User: How can a nanobody grip a surface of strands and loops where greasy side chains lie among polar and charged ones? My target is a bacterial translation elongation factor EFTu-like domain-containing protein.

Target: MAERPVGTVTHYFGKPQVGIVALSGRVATGDTLRFLGHGADFRQTVKSMQLDHVGIDTASTGTEVGIRVNKRVREGTTVYRVTAGSQGWFGKLKALFLSE

Starting nanobody: EVQLLESGGGEVQPGGSLRLSCAASGFTFSRSSMSWYRQAPGKQREWVSTIFKSGETVYAESVKGRFTISRDNAKNTLYLQMSSLRAEDTAVYYCAKREIRDDDDDDVPNFSQYWGQGTLVTVKP

A model of the two together, with the target as the first chain:
Amino acid sequence: MAERPVGTVTHYFGKPQVGIVALSGRVATGDTLRFLGHGADFRQTVKSMQLDHVGIDTASTGTEVGIRVNKRVREGTTVYRVTAGSQGWFGKLKALFLSE
Amino acid sequence: EVQLLESGGGEVQPGGSLRLSCAASGFTFSRSSMSWYRQAPGKQREWVSTIFKSGETVYAESVKGRFTISRDNAKNTLYLQMSSLRAEDTAVYYCAKREIRDDDDDDVPNFSQYWGQGTLVTVKP
């Protein structure tokens, strides 16, 4: 699988479970992200993102965005976009064949 | 009341170095995370680096190993040391401060930012 850095967590709001991420790459709803460092190592699908209290489907660099996260993240946690490079990509192809 | 003033931009040759400064006032500098962003002509503004109040630093992949963010809390000044400069580093560089508020019952987080006026860095061909 391929992991490309796309941002860094700069703050975390615990009650709504939102990580504030300074993006260095593009992220979209439905992408799989890996949060790594400062006690975090987990992957999740982006289910929602927000900018200035408005839900958004895509975001790129230029400002910080809020991303709902399943687990606590901390300042300095690195955010990677995980792509279907090897194992994930082959797994999707196998699933398509089985659905025939 | 928050004021951020960048300086130190200019023209440099490829492979050269520059140090940017950001003079800050109107807030408690030592308790704030500080960031650098940049915007090349015709491009979207992009995050460059952040230094947290703890002193920990983080960088965009495109500048790791070439740029160093630092701060002097006694002088209320943020720095960006740039080295091994390339043409793609040409941009207006901005100092930024995010206001972090205690949001006890906020269903939608508030994370407004303050920006400086910017300083131009040009890497000559």

Expert: It has to cover the nonpolar patches while leaving polar groups with partners or access to water. At the start, the framework lies along target S60 to T63, CDR2 meets target T10 and H38, and CDR3 reaches target F13, I20 and E64. Numbering is sequential along each chain. All the complexes are computed, so every structure and outcome here is a prediction, not a measurement.

User: What does E56->H/D106->F do to the nanobody?

Expert: It brings a large predicted loss. In CDR2, E56 hydrogen-bonds to target H38 and rests against it, while D106 in CDR3 only grazes target P16. With both acids replaced, the binder cannot be placed reliably, and neither swap can be singled out.

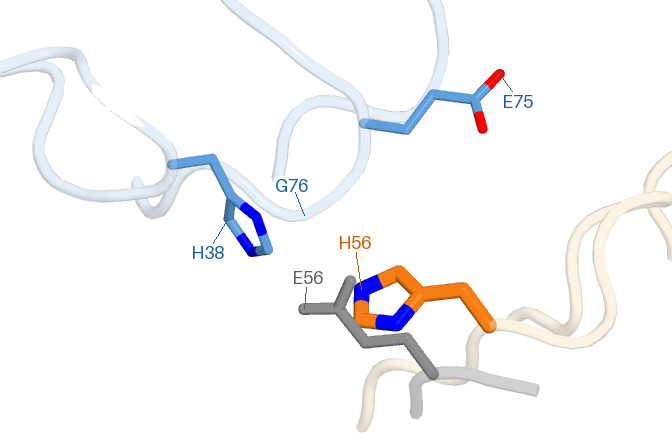
E56->H is shown near target H38, E75 and G76, with the old side chain gray, the new one orange and target residues blue. Dashes in these pictures mark polar contacts in a single prediction; some don't hold up in repeat predictions, and the text doesn't count them.

User: What about T57->A in CDR2?

Expert: This design scores above the start and becomes the reference, the design that later swaps build on and are compared with. Neither threonine nor alanine keeps contact with the target. Binder T50 now touches target T10, and binder E56 stops packing against target H38, but these shifts do not clearly explain the gain.

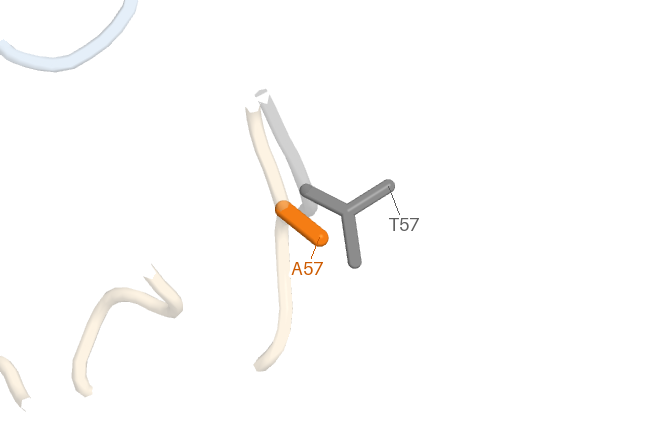
T57->A is shown, with no target residue close enough to draw.

User: How does R98->S/Q113->K fare in CDR3?

Expert: It is far less likely to bind, by the model. Binder R98 hydrogen-bonds to target T10, lies against target H11 and forms a salt bridge with target E64, which binder Q113 also touches. The new design finds no dependable placement. Serine is probably too short to replace that network, although the lysine may contribute to the loss.

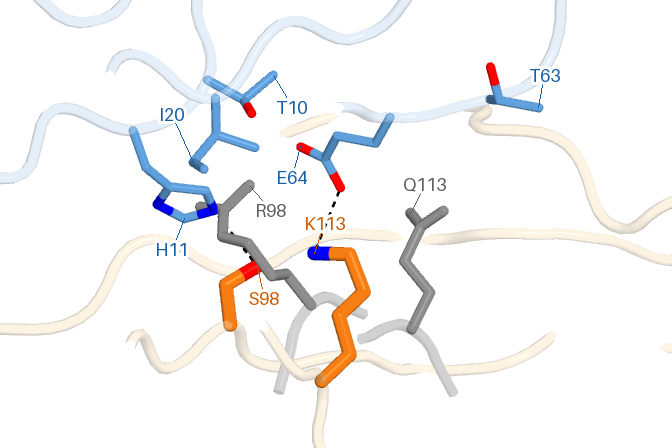
R98->S/Q113->K is shown with target T10, H11, I20, T63 and E64.

User: And Q113->H?

Expert: It scores below the reference. Glutamine rests against target E64, whereas histidine hardly reaches it. Framework Q44 and R45 also lose hydrogen bonds to target S60 and G62, so the stiffer ring may alter how the binder sits.

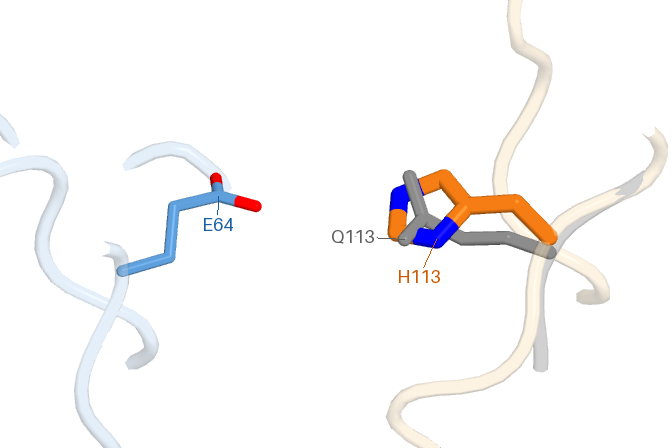
Q113->H is shown beside target E64, with the old binder laid onto the new pose.

User: What happens with E56->Y/F111->W?

Expert: The pair is predicted to be neutral, and the reference stays. Binder Y56 keeps the hydrogen bond to target H38 and adds packing there. In CDR3, W111 retains phenylalanine's contacts with target I20, V65 and G66, trading target E64 for F13. The swaps could each be harmless, or they could cancel.

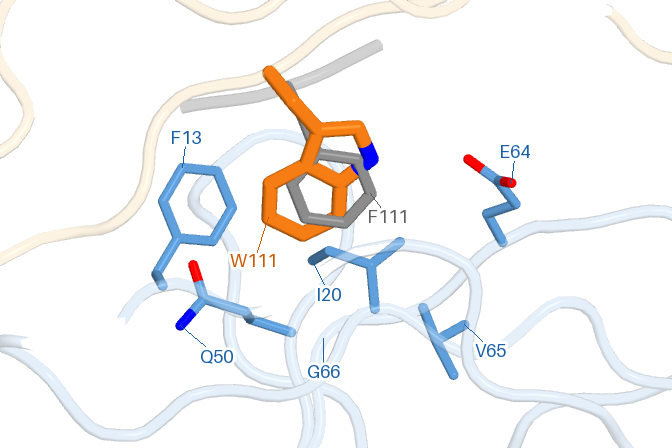
F111->W is shown among target F13, I20, Q50, E64, V65 and G66.

User: And F111->W alone?

Expert: That is a predicted gain, and it joins A57 in the reference. Tryptophan keeps target I20, V65 and G66 and adds target F13 and Q50, although its packing with target E64 goes and binder V108 leaves target H53. The larger ring plausibly covers this mostly nonpolar patch more fully. The comparison also suggests that E56->Y offsets the benefit.

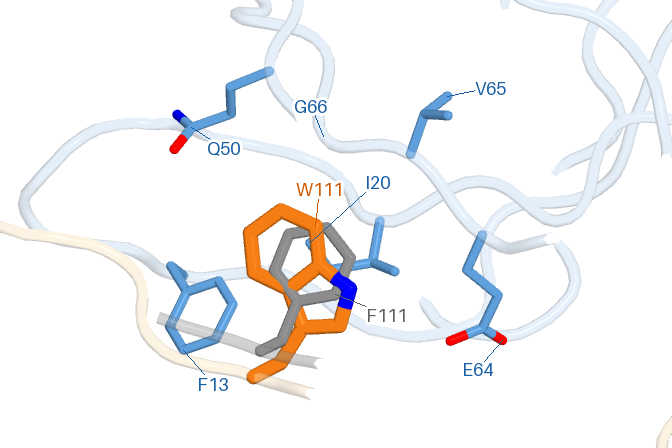
F111->W is shown against target F13, I20, Q50, V65 and G66.

User: What does R98->D do?

Expert: It is predicted to be strongly deleterious. Arginine's hydrogen bonds to target T10 and packing with target H11 disappear, and its salt bridge to target E64 gives way to two neighboring negative charges. Repulsion and lost reach probably both matter.

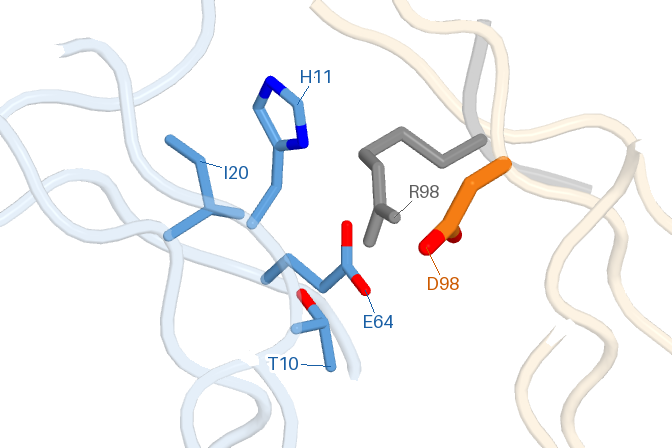
R98->D is shown with target T10, H11, I20 and E64.

User: How about N110->P in CDR3?

Expert: The design scores far below the reference. Proline still touches target H53 but cannot supply asparagine's hydrogen bond. Binder V108 also takes over target P16 and V18 from binder P109, suggesting that the constrained backbone rearranges the loop.

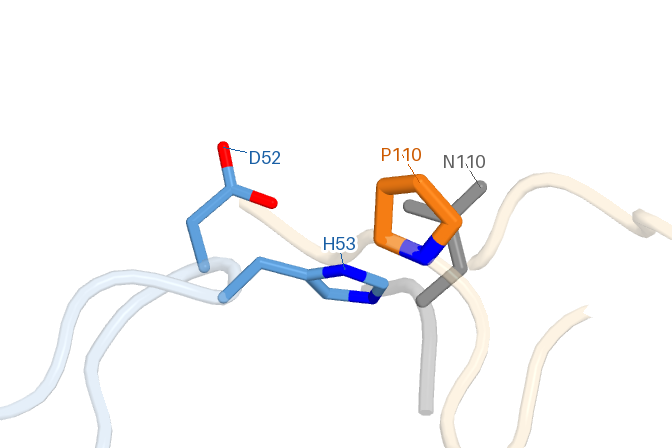
N110->P is shown beside target D52 and H53.

User: What comes of W111->Y/Q113->K?

Expert: A large predicted loss follows. Of tryptophan's partners, tyrosine keeps only target F13 and I20. Binder K113 gains a salt bridge to target E64, but framework Y37 leaves target G62 and T63 to hydrogen-bond with that same acid. Either reduced coverage or the framework shift could be responsible.

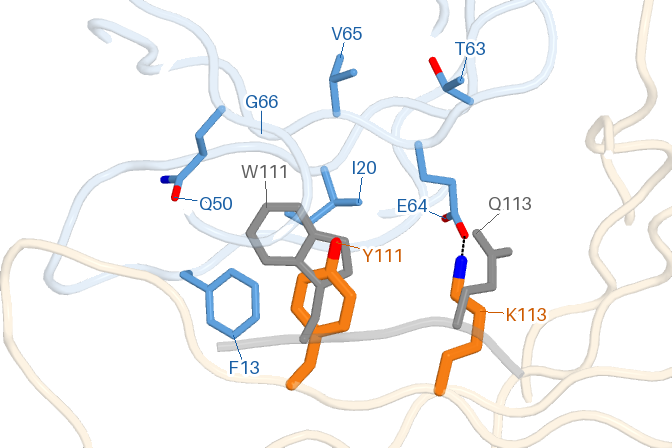
W111->Y/Q113->K is shown with target F13, I20, Q50, T63 and E64.

User: And W111->H?

Expert: By the model, this design is much less likely to bind. Histidine hydrogen-bonds to the backbone of target Q50, L51 and D52, but gives up target F13 and G66. Even with a new salt bridge from binder D107 to target K15, polar contacts seem a poor substitute for the broad ring.

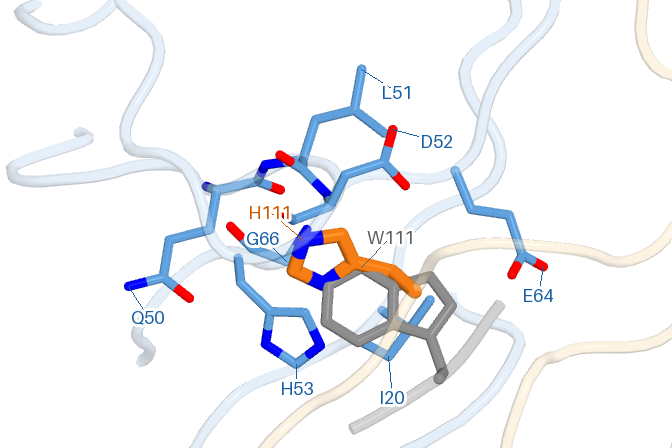
W111->H is shown with target I20, Q50, L51, D52 and E64.

User: What about W111->L?

Expert: It also scores far below the reference. Leucine touches target I20, L51 and V65, but misses target F13, Q50 and G66, and some framework contacts drop away. Being hydrophobic is apparently not enough without tryptophan's size and flat shape.

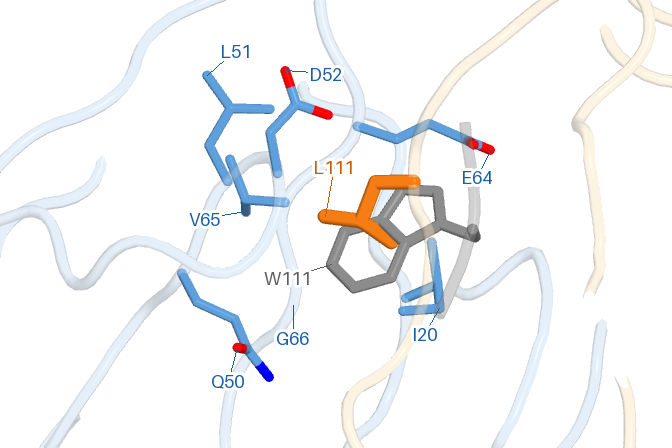
W111->L is shown with target I20, Q50, L51, V65 and G66.

User: How does F52->Y fare in CDR2?

Expert: The swap is predicted to be highly deleterious. Phenylalanine lies against target T10, E75 and G76. Tyrosine adds a hydrogen bond to the backbone of target T10 but leaves G76, while framework Y37 and R45 lose packing against target G62. Accommodating the hydroxyl may tilt the binder away from that loop.

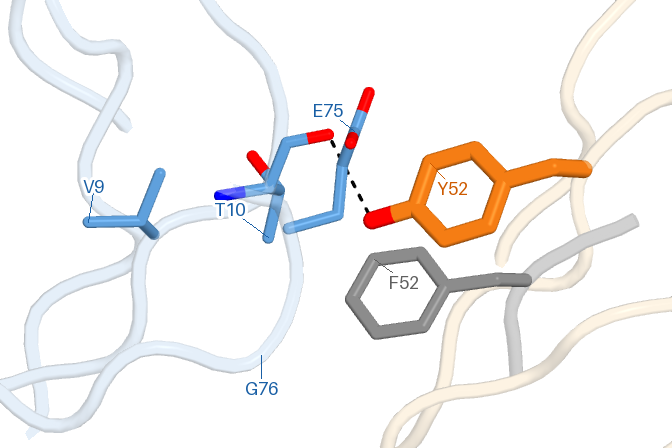
F52->Y is shown near target V9, T10, E75 and G76.

User: And P109->R in CDR3?

Expert: It gives a large predicted loss. Proline sits against the nonpolar target residues F13, P16 and V18. Arginine instead contacts target H53, bonding to it through its own backbone, while binder N110 loses its hold there. A compact nonpolar ring probably suits this spot better than a long charged chain.

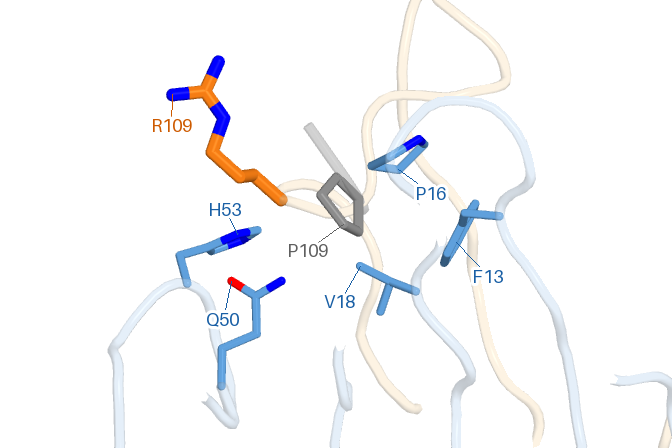
P109->R is shown with target F13, P16, V18, Q50 and H53.

User: What does S33->T/N110->D do?

Expert: It scores above the reference, and both swaps are carried forward. In CDR1, T33 only brushes target E75, as serine does. Binder D110 keeps asparagine's hydrogen bond and packing with target H53, and its charge may suit the histidine. Binder W111 gains a hydrogen bond to the backbone of target E64, while binder T50 loses its packing with target T10. Neither swap can take sole credit.

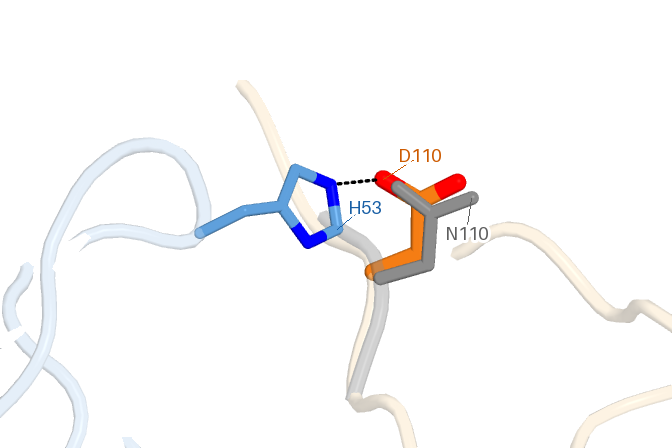
N110->D is shown beside target H53.

User: What about T33->S/Q113->K?

Expert: Binding is far less likely, by the model. Where the old residues make only glancing contact, binder S33 hydrogen-bonds to target E75 and binder K113 forms a salt bridge with target E64. However, framework Y37 again leaves target G62 and T63, and framework Q44 loses its bond to target S60. The recurring shift casts suspicion on lysine, though that swap never appears alone.

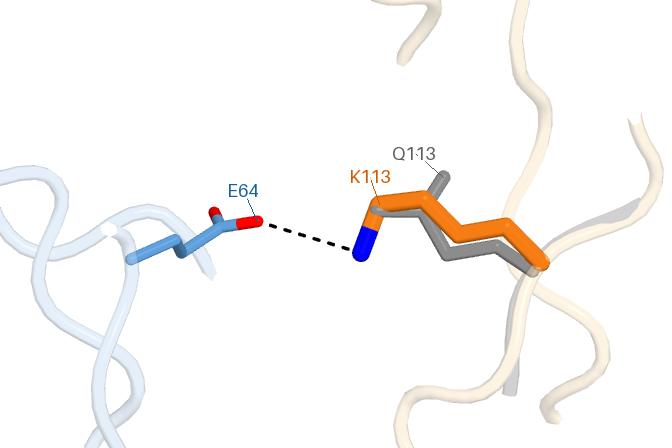
Q113->K is shown near target E64, with the old binder laid onto the new pose.

User: And T50->Y in CDR2?

Expert: That design scores far below the reference. Threonine just skims target T10, whereas tyrosine presses against target T10, A22 and E64 and hydrogen-bonds to the acid. Framework Y37 and Q44 lose contacts with target G62, T63 and S60, so the added bulk may displace the framework.

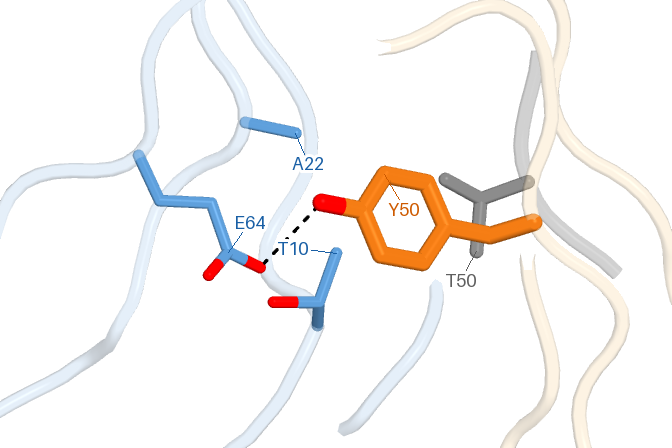
T50->Y is shown with target T10, A22 and E64.

User: Which design comes out best overall?

Expert: The one carrying S33->T/T57->A/N110->D/F111->W scores far above the start, and its interface is predicted with confidence.

Final nanobody: EVQLLESGGGEVQPGGSLRLSCAASGFTFSRSTMSWYRQAPGKQREWVSTIFKSGEAVYAESVKGRFTISRDNAKNTLYLQMSSLRAEDTAVYYCAKREIRDDDDDDVPDWSQYWGQGTLVTVKP

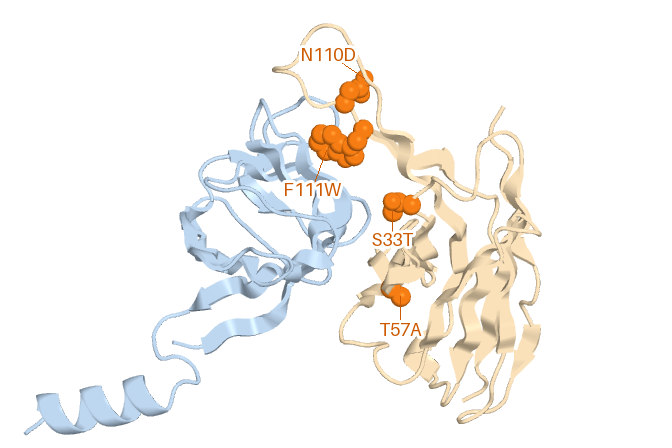
The whole final complex is shown with the target pale blue, the binder pale orange and side chains that differ from the start as orange spheres.

User: So what does this target want from a binder?

Expert: In CDR3, the predictions favor a broad tryptophan at 111 over target F13, I20 and V65, and a compact proline at 109 against target F13, P16 and V18. They also favor a long, positive arginine at 98 linking target T10 and E64, and a hydrogen-bonding side chain at 110 for target H53. In CDR2, they prefer phenylalanine at 52, small residues at 50 and 57, and probably glutamate at 56.

They disfavor an acid at binder position 98, arginine at 109, proline at 110, smaller side chains at 111, tyrosine at 50 or 52, and histidine or possibly lysine at 113. They also favor keeping framework Y37 and Q44 to W47 seated along target S60 to T63, since designs that add polar bonds while loosening those contacts repeatedly score below the reference.